A minibinder against a 2'-5' RNA ligase family protein

The surface that this minibinder covers on a Galactobacter 2'-5' RNA ligase family protein consists mostly of loops, with some strand and helix. It presents aromatic and aliphatic side chains among polar groups and exposed backbone.

Target sequence: MRIVRPVVAGQDRVGIVVPIPEPEAGRLGALRARLGDEFAMVPPHVTLVTGVPVTDWNAVVDHVAAVAAAADPFTIQFEGTDTFRPITPVVFCKVVAGGDRCTSLHAALQAGPLALPSAYPYVPHVTLAQGLDDAVLDQVQEAQSQDRWTLQADRISLFGDVGDNDWKLRATFPLGVS

Starting binder, 66 residues: MKRRRGYSKEQIRRMLKGSKEGMPPEFYEELKELEEEYKEIEKSPDYERYIDRFLNKLFYLLGNLF

The predicted pose of the binder on its target:
């Protein structure tokens, strides 16, 4: 009876995102690279589920596929920037439309095998910079304060981390297709 | 090659301190446990071995803010 090895299972984590297509992926990726961003191995994205421990990969995949199939594609609009400081050192692209759809996806995805109590409300966003000095974060927030763009959310991507903080793309699911 | 997330010890202390603002009280015990864990990790000669697992727990708690 070695199936109860939660230490190994507790090291497996999944994240779920709306990927950002070109040309914005390239533009946002270049900004992150100029800032020396250690997060470069996960392309620019809107997070839907952050780092949830998993024990049954197949159950997670079936769950995510079902949620994706039940959700229609939608548009997310971004205008300017905001920050989670002083709580976390994060500056992000601010969602001004489509956030309710992101929140609905988050709630549907972070249920069942991915259920997790959250200490803070879900706020859809695209991280531009994190973990940098406040002066640098201020500069990024101001430099991108007039940025406006849209994202056609037509798929979601499942990333996995086996506890080494090396996130790998595991699956992509079209929205509204069964 | 993956690079580890580069939060300084001071940034981590600020996140732990600032997390009580706006956090529902039912999470205060979990945050206290993280604060106690970090005090041990912060002074450990094996800091780099333990910090990634600790940050995963912190990101678990604060994940909607990253």
């Amino acid at each position: 009876m070695r199936i109860v090895r939660p230490v190994v299972a507790g090291q497996d984590r999944v994240g779920i995102v709306v990927p950002i297509p070109e040309p914005e992926a390239g533009r946002l990726g270049a900004l992150r690279a100029r800032l020396g961003d250690e997060f470069a191995m996960v392309p620019p994205h809107v997070t839907l589920v952050t780092g949830v421990p998993v024990t049954d990969w197949n159950a997670v995949v079936d769950h995510v596929a079902a949620v994706a199939a039940a959700a229609d594609p939608f548009t997310i609009q971004f205008e300017g920037t905001d920050t989670f400081r002083p709580i976390t050192p994060v500056v992000f692209c601010k969602v001004v439309a489509g956030g309710d759809r992101c929140t609905s996806l988050h709630a549907a995805l972070q249920a069942g095998p991915l259920a997790l109590p959250s200490a803070y409300p879900y706020v859809p966003h695209v991280t531009l910079a994190q973990g940098l000095d406040d002066a640098v974060l201020d500069q990024v927030q101001e430099a991108q304060s007039q940025d406006r763009w849209t994202l056609q959310a037509d798929r979601i991507s499942l990333f996995g981390d086996v506890g080494d903080n090396d996130w790998k793309l595991r699956a992509t699911f079209p929205l509204g297709v069964s | 090659m993956k690079r580890r997330r580069g939060y300084s010890k001071e940034q981590i202390r600020r996140m732990l301190k600032g997390s009580k603002e706006g956090m529902p009280p039912e999470f205060y015990e979990e945050l206290k446990e993280l604060e106690e864990e970090y005090k041990e990790i912060e002074k450990s000669p094996d800091y780099e071995r333990y910090i990634d697992r600790f940050l995963n727990k912190l990101f678990y708690l604060l994940g909607n803010l990253f």

All structures here are predicted, and each effect comes from a computed assessment of the interface, not a measurement. The starting binder meets the target through three helices and their adjoining loops. It serves as the reference until a variant improves on it, and only such improvements are carried forward.

In round 1, p.Asn64Ser is predicted to destabilize the complex. In the binder's C-terminal tail, Asn64 hydrogen-bonds to the backbone of target Tyr120 and lies against Tyr120, Pro121 and Tyr122. Serine only grazes the surface, probably being too short to make that bond.

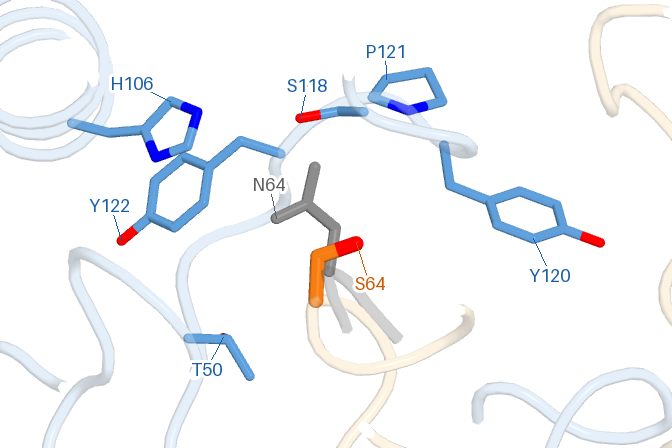
Binder p.Asn64Ser, with the old side chain in gray, the new in orange, and target residues including Tyr120, Pro121 and Tyr122 in blue. Throughout, dashed lines are the polar contacts of just the one model drawn; the discussion ignores those that don't recur across predictions.

Round 2 brings p.Asn56Asp, which is expected to help and becomes the reference. Asn56, in the binder's third helix, rests against target Arg13, whereas aspartate has no consistent partner. Elsewhere, binder Arg5 gains hydrogen bonds to the backbone of target Leu35 and Gly36, and binder Tyr60 meets target Arg5. A negative charge may suit the neighborhood of Arg13, although no salt bridge appears.

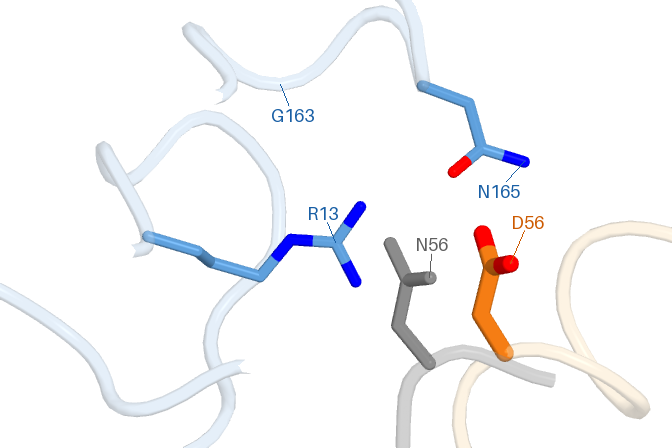
Binder p.Asn56Asp with target Arg13, Gly163 and Asn165.

With p.Phe66Val, in round 3, the design is predicted to bind more weakly. The binder's terminal Phe66 lies on target Thr88 and Val90 while its backbone hydrogen-bonds to His125. Valine loses that bond and makes only glancing contact, suggesting that a larger side chain is needed to seat the tail.

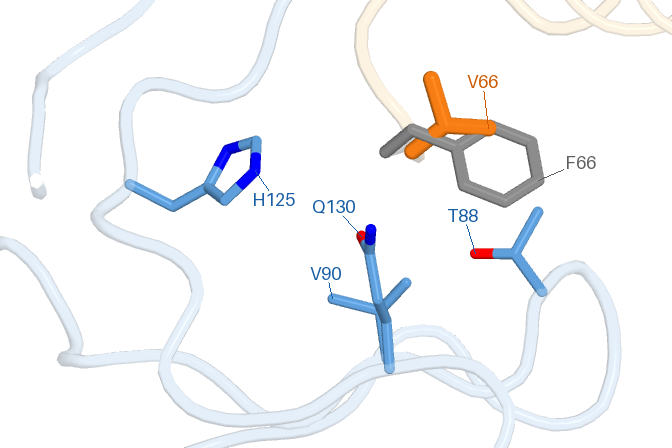
Binder p.Phe66Val with target Thr88, Val90, His125 and Gln130.

Round 4, p.Met15Phe/p.Tyr60Trp, is predicted to destabilize the complex severely. In the reference, Met15 of the first helix touches target Thr88 and Pro89, and Tyr60 of the third fits among target Arg5, Val8, Pro53 and Leu116. The variant cannot be placed reliably on the target. Either larger side chain might crowd its site, but their effects cannot be separated.

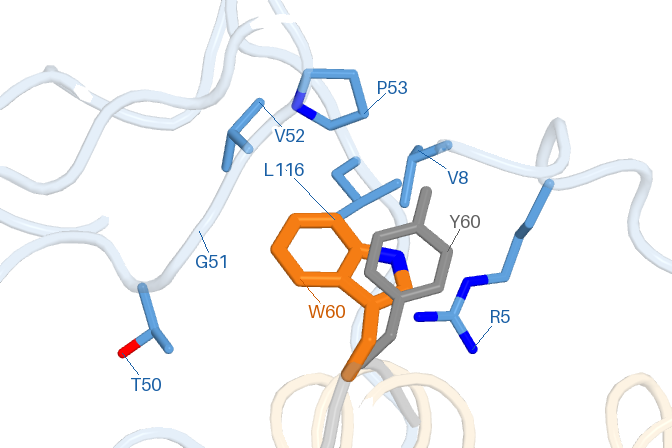
Binder p.Tyr60Trp, overlaid on the earlier design's pose, with target Arg5, Val8, Pro53 and Leu116.

In round 5, p.Arg4Ile leaves predicted binding about the same and is not kept. Arg4, in the binder's N-terminal loop, leans on target Phe39, which isoleucine merely brushes. Binder Arg5 loses its bonds to target Leu35 and Gly36, while the third helix gains contact with target Ala9 and Gly51. These changes may cancel, or simply matter little.

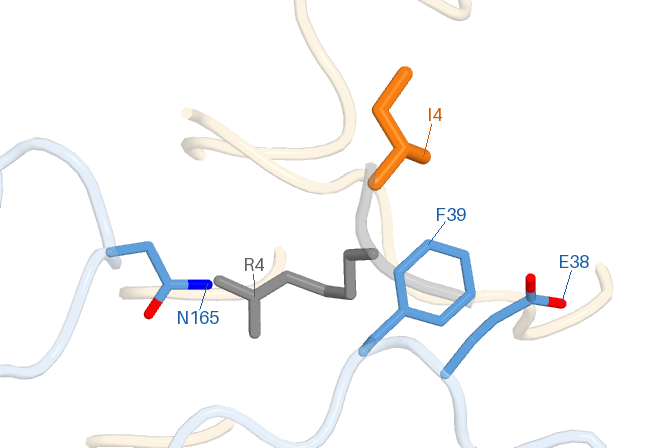
Binder p.Arg4Ile with target Glu38, Phe39 and Asn165.

Round 6 combines p.Gly18Ala/p.Pro24Asp/p.Phe66Tyr, a set that is predicted to stabilize the complex and is carried forward. Ala18 gives the binder's first helix a methyl group against target Pro86 and Ile87. In the following loop, Asp24 retains contact with target Ala119 and adds a backbone-to-backbone hydrogen bond, plausibly using the amide hydrogen that proline lacks. Binder Tyr66 preserves the phenylalanine's contacts and also reaches target Gln130. Binder Met1 settles against target Val42, Phe159 and Trp167, while binder Arg5 and Gln11 lose hydrogen bonds. No single mutation can be credited.

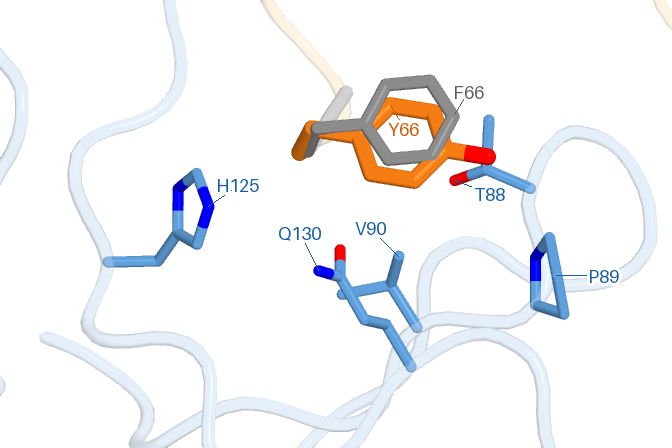
Binder p.Phe66Tyr with target Thr88, Val90, His125 and Gln130.

The pair in round 7, p.Tyr7Lys/p.Met23Val, is expected to hurt. Tyr7, just before the binder's first helix, covers target Pro89 and Gly131, whereas lysine scarcely reaches Gly131. Binder Val23 keeps methionine's contact with target Tyr120 and adds Ala119. Losing the ring against proline is a plausible cause, though the valine may contribute, and binder Met1 also loses some packing.

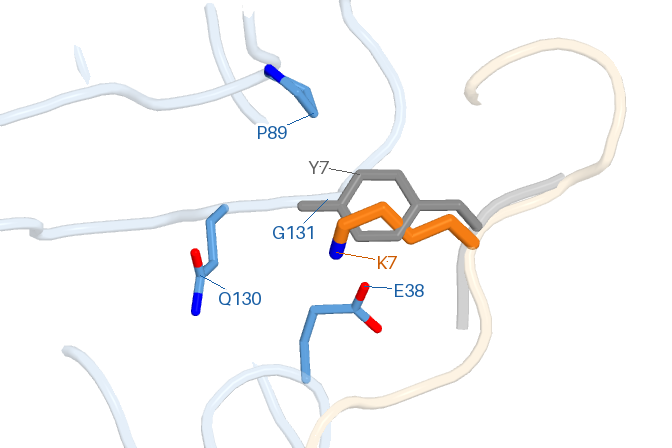
Binder p.Tyr7Lys with target Pro89, Gln130 and Gly131.

Round 8 introduces p.Glu26Ala, and this variant, predicted to bind more tightly, becomes the reference. Glu26, in the binder's second helix, has no lasting contact with the target. Alanine nestles against target Ile3, and their backbones form a hydrogen bond. A small nonpolar side chain probably accommodates this hydrophobic part of the target's N-terminus better than a carboxylate does.

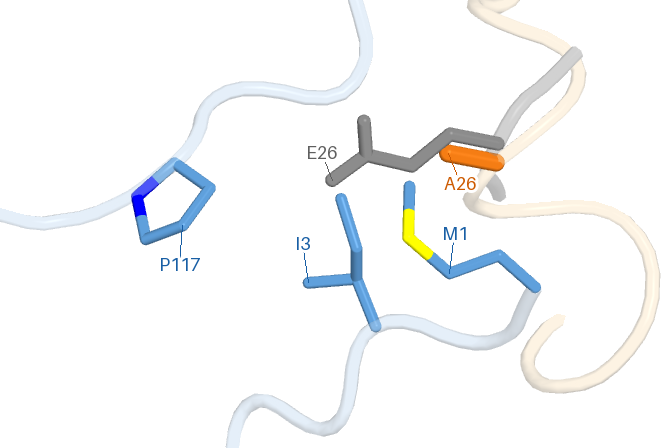
Binder p.Glu26Ala with target Met1, Ile3 and Pro117.

The reversion p.Tyr66Phe, in round 9, is expected to make little difference, so tyrosine stays. Phenylalanine gives up target Gln130 but keeps Thr88, Val90 and His125, and its backbone also bonds to Thr127. The ring thus seems to matter more than the hydroxyl, which hints that the gain in round 6 owes more to the other mutations.

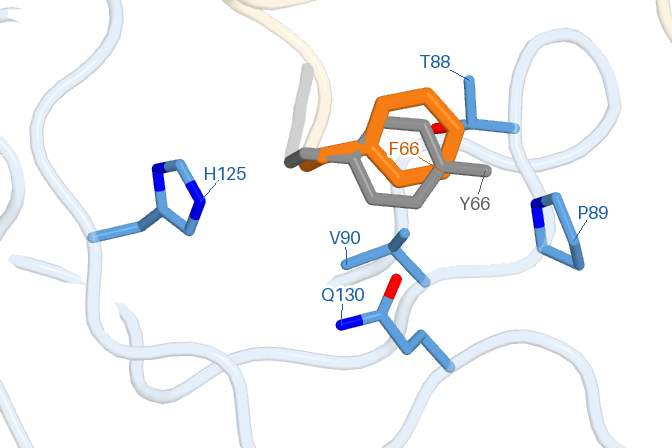
Binder p.Tyr66Phe with target Thr88, Val90, His125 and Gln130.

In round 10, p.Lys2Arg/p.Leu62Glu leaves the predicted stability essentially unchanged, and the reference stands. Binder Arg2 finds target Phe39, where lysine only skims Asn165 and Trp167. At the end of the third helix, Glu62 touches target Thr88 and Tyr120 as leucine does, perhaps using its methylene groups while its charge stays in solvent.

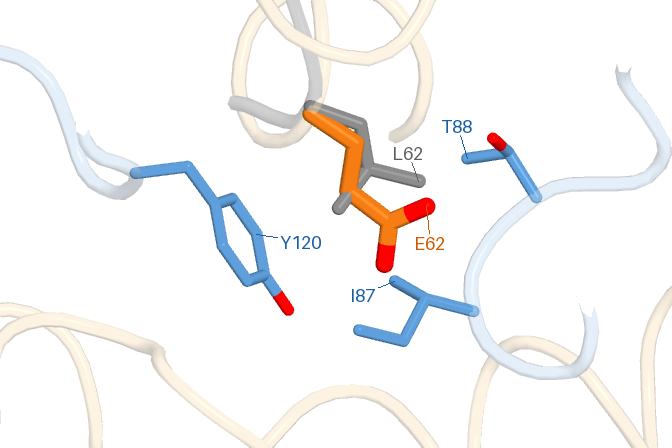
Binder p.Leu62Glu with target Ile87, Thr88 and Tyr120.

Round 11, p.Met1Val/p.Met23Lys, is expected to hurt greatly. Binder Met23 lies across target Ala119 and Tyr120, but lysine holds on to neither, and binder Asp24 and Ala26 lose their backbone bonds. Binder Val1 keeps contact with target Val42 and gains hydrogen bonds to Asp166 and Trp167. A charge at the nonpolar contact of position 23 may outweigh these additions, although neither mutation is tested alone.

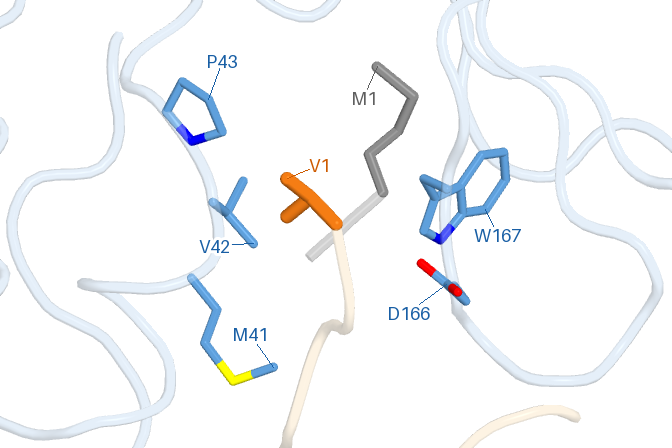
Binder p.Met1Val, with the old binder overlaid on the new pose, beside target Met41, Val42, Pro43, Asp166 and Trp167.

Weaker binding is predicted for p.Leu61Val in round 12. Both side chains, in the binder's third helix, make only faint contact with target Ala119 and Tyr120, so direct contacts explain little. Binder Ala26 loses its bond to target Ile3, and binder Phe27 leaves target Arg5, suggesting that leucine helps position the second helix.

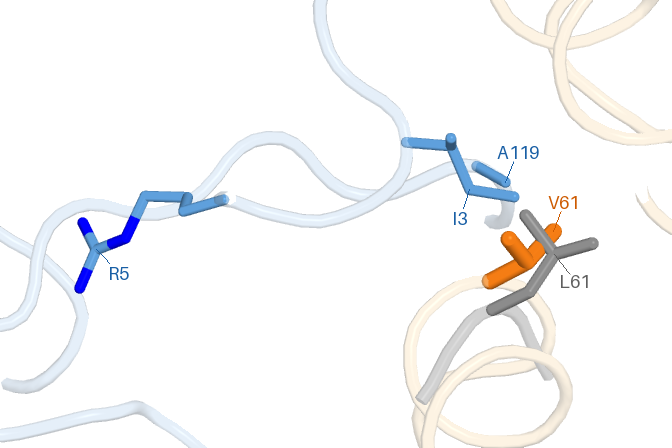
Binder p.Leu61Val with target Ile3, Arg5 and Ala119.

In round 13, p.Gly22Ala/p.Leu65Gln is predicted to destabilize the complex sharply. The binder's Leu65 sits among target Phe84, Ile87, Thr88 and Tyr120. Glutamine keeps the backbone bond to Thr88 but packs only against Phe84, and neighboring binder Asn64 loses its hydrogen bond. A polar amide probably suits this hydrophobic site poorly. Binder Ala22 gains contact with target Tyr120, yet replacing a loop glycine could carry its own cost.

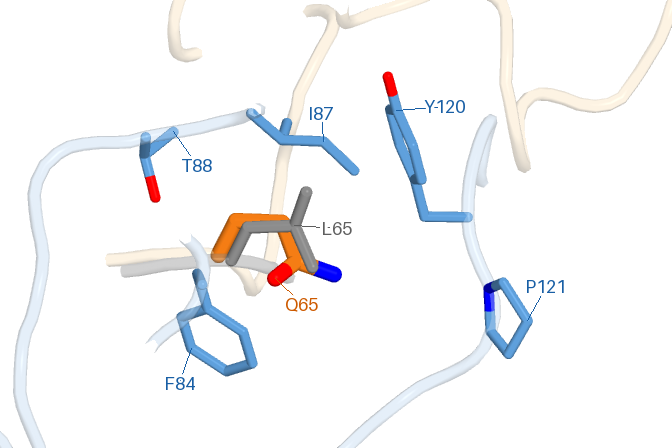
Binder p.Leu65Gln with target Phe84, Ile87, Thr88 and Tyr120.

The variant of round 14, p.Phe27Glu/p.Glu33Gly/p.Leu65Phe, is predicted to bind far more weakly. Phe27, in the binder's second helix, spans target Ile3, Arg5, Pro117, Ser118 and Ala119, of which glutamate retains only Ala119. Binder Gly33 forfeits a salt bridge to target Arg2 and may loosen the helix. Binder Phe65 stays in its hydrophobic site, trading packing against target Thr88 for Val123. Any of the three could contribute.

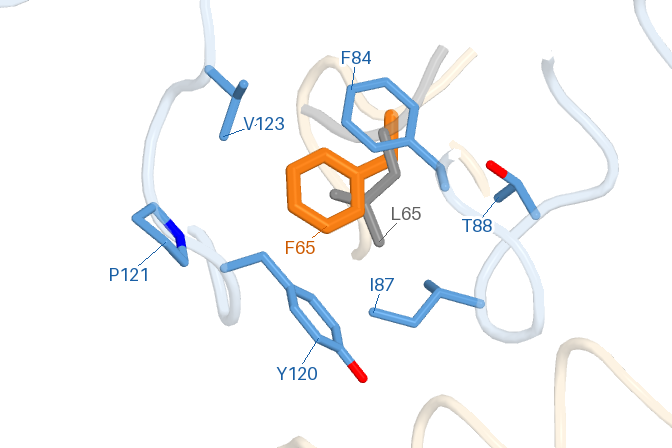
Binder p.Leu65Phe with target Phe84, Ile87, Tyr120 and Val123.

Round 15 isolates p.Phe27Glu, which alone is expected to hurt severely. Glutamate again touches only target Ala119, the binder shifts, and its Asp24 and Ala26 lose their backbone bonds. The phenyl ring appears to bridge the target's N-terminus and its Ala119 loop. Its loss could account for round 14, leaving the effects of Gly33 and Phe65 unresolved.

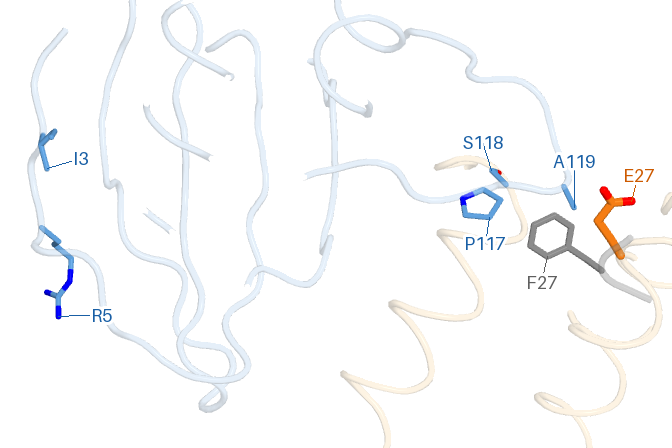
Binder p.Phe27Glu with target Ile3, Arg5, Pro117, Ser118 and Ala119.

In round 16, p.Ser8Thr/p.Ser19Ala is predicted to stabilize the complex and is kept. Binder position 8 has no persistent target contact with either side chain, and position 19 bonds to target Tyr120 through its backbone in both cases. Binder Tyr60 gains a hydrogen bond to the backbone of target Pro6. The local contacts do not explain the gain, though alanine may steady the first helix.

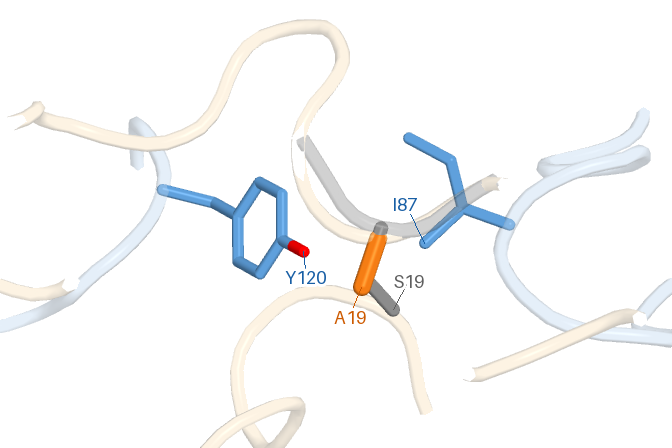
Binder p.Ser19Ala with target Ile87 and Tyr120.

The best design overall therefore carries p.Ser8Thr/p.Gly18Ala/p.Ser19Ala/p.Pro24Asp/p.Glu26Ala/p.Asn56Asp/p.Phe66Tyr. It is predicted to bind far more tightly than the starting binder, and its interface is modelled with confidence.

Final sequence: MKRRRGYTKEQIRRMLKAAKEGMDPAFYEELKELEEEYKEIEKSPDYERYIDRFLDKLFYLLGNLY

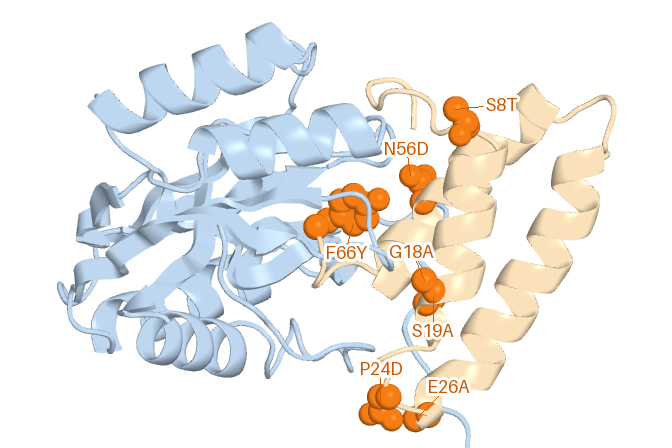
The final complex, with the target in pale blue, the binder in pale orange, and side chains that differ from the start as orange spheres.

The predictions favor a binder that holds the target's Ala119 and Tyr120 loop with both its middle segment and its tail. In the middle, they favor Phe27 as a broad nonpolar anchor and a small residue at 26 against target Ile3. In the tail, they favor asparagine at 64 for its hydrogen bond and phenylalanine or tyrosine at 66. Asp56 and Leu61 are preferred despite little direct contact. Less certainly, because the evidence comes from combined mutations, they favor Tyr7, Met23 and Leu65 for packing, alanine at 18 and 19, and a backbone free to hydrogen-bond at 24. Binder positions 2, 4 and 62 appear more tolerant.

The changes to avoid are glutamate at 27 and shorter side chains at 61, 64 and 66, and probably also lysine at 7 or 23, a polar residue at 65, and enlarging 15 and 60 together.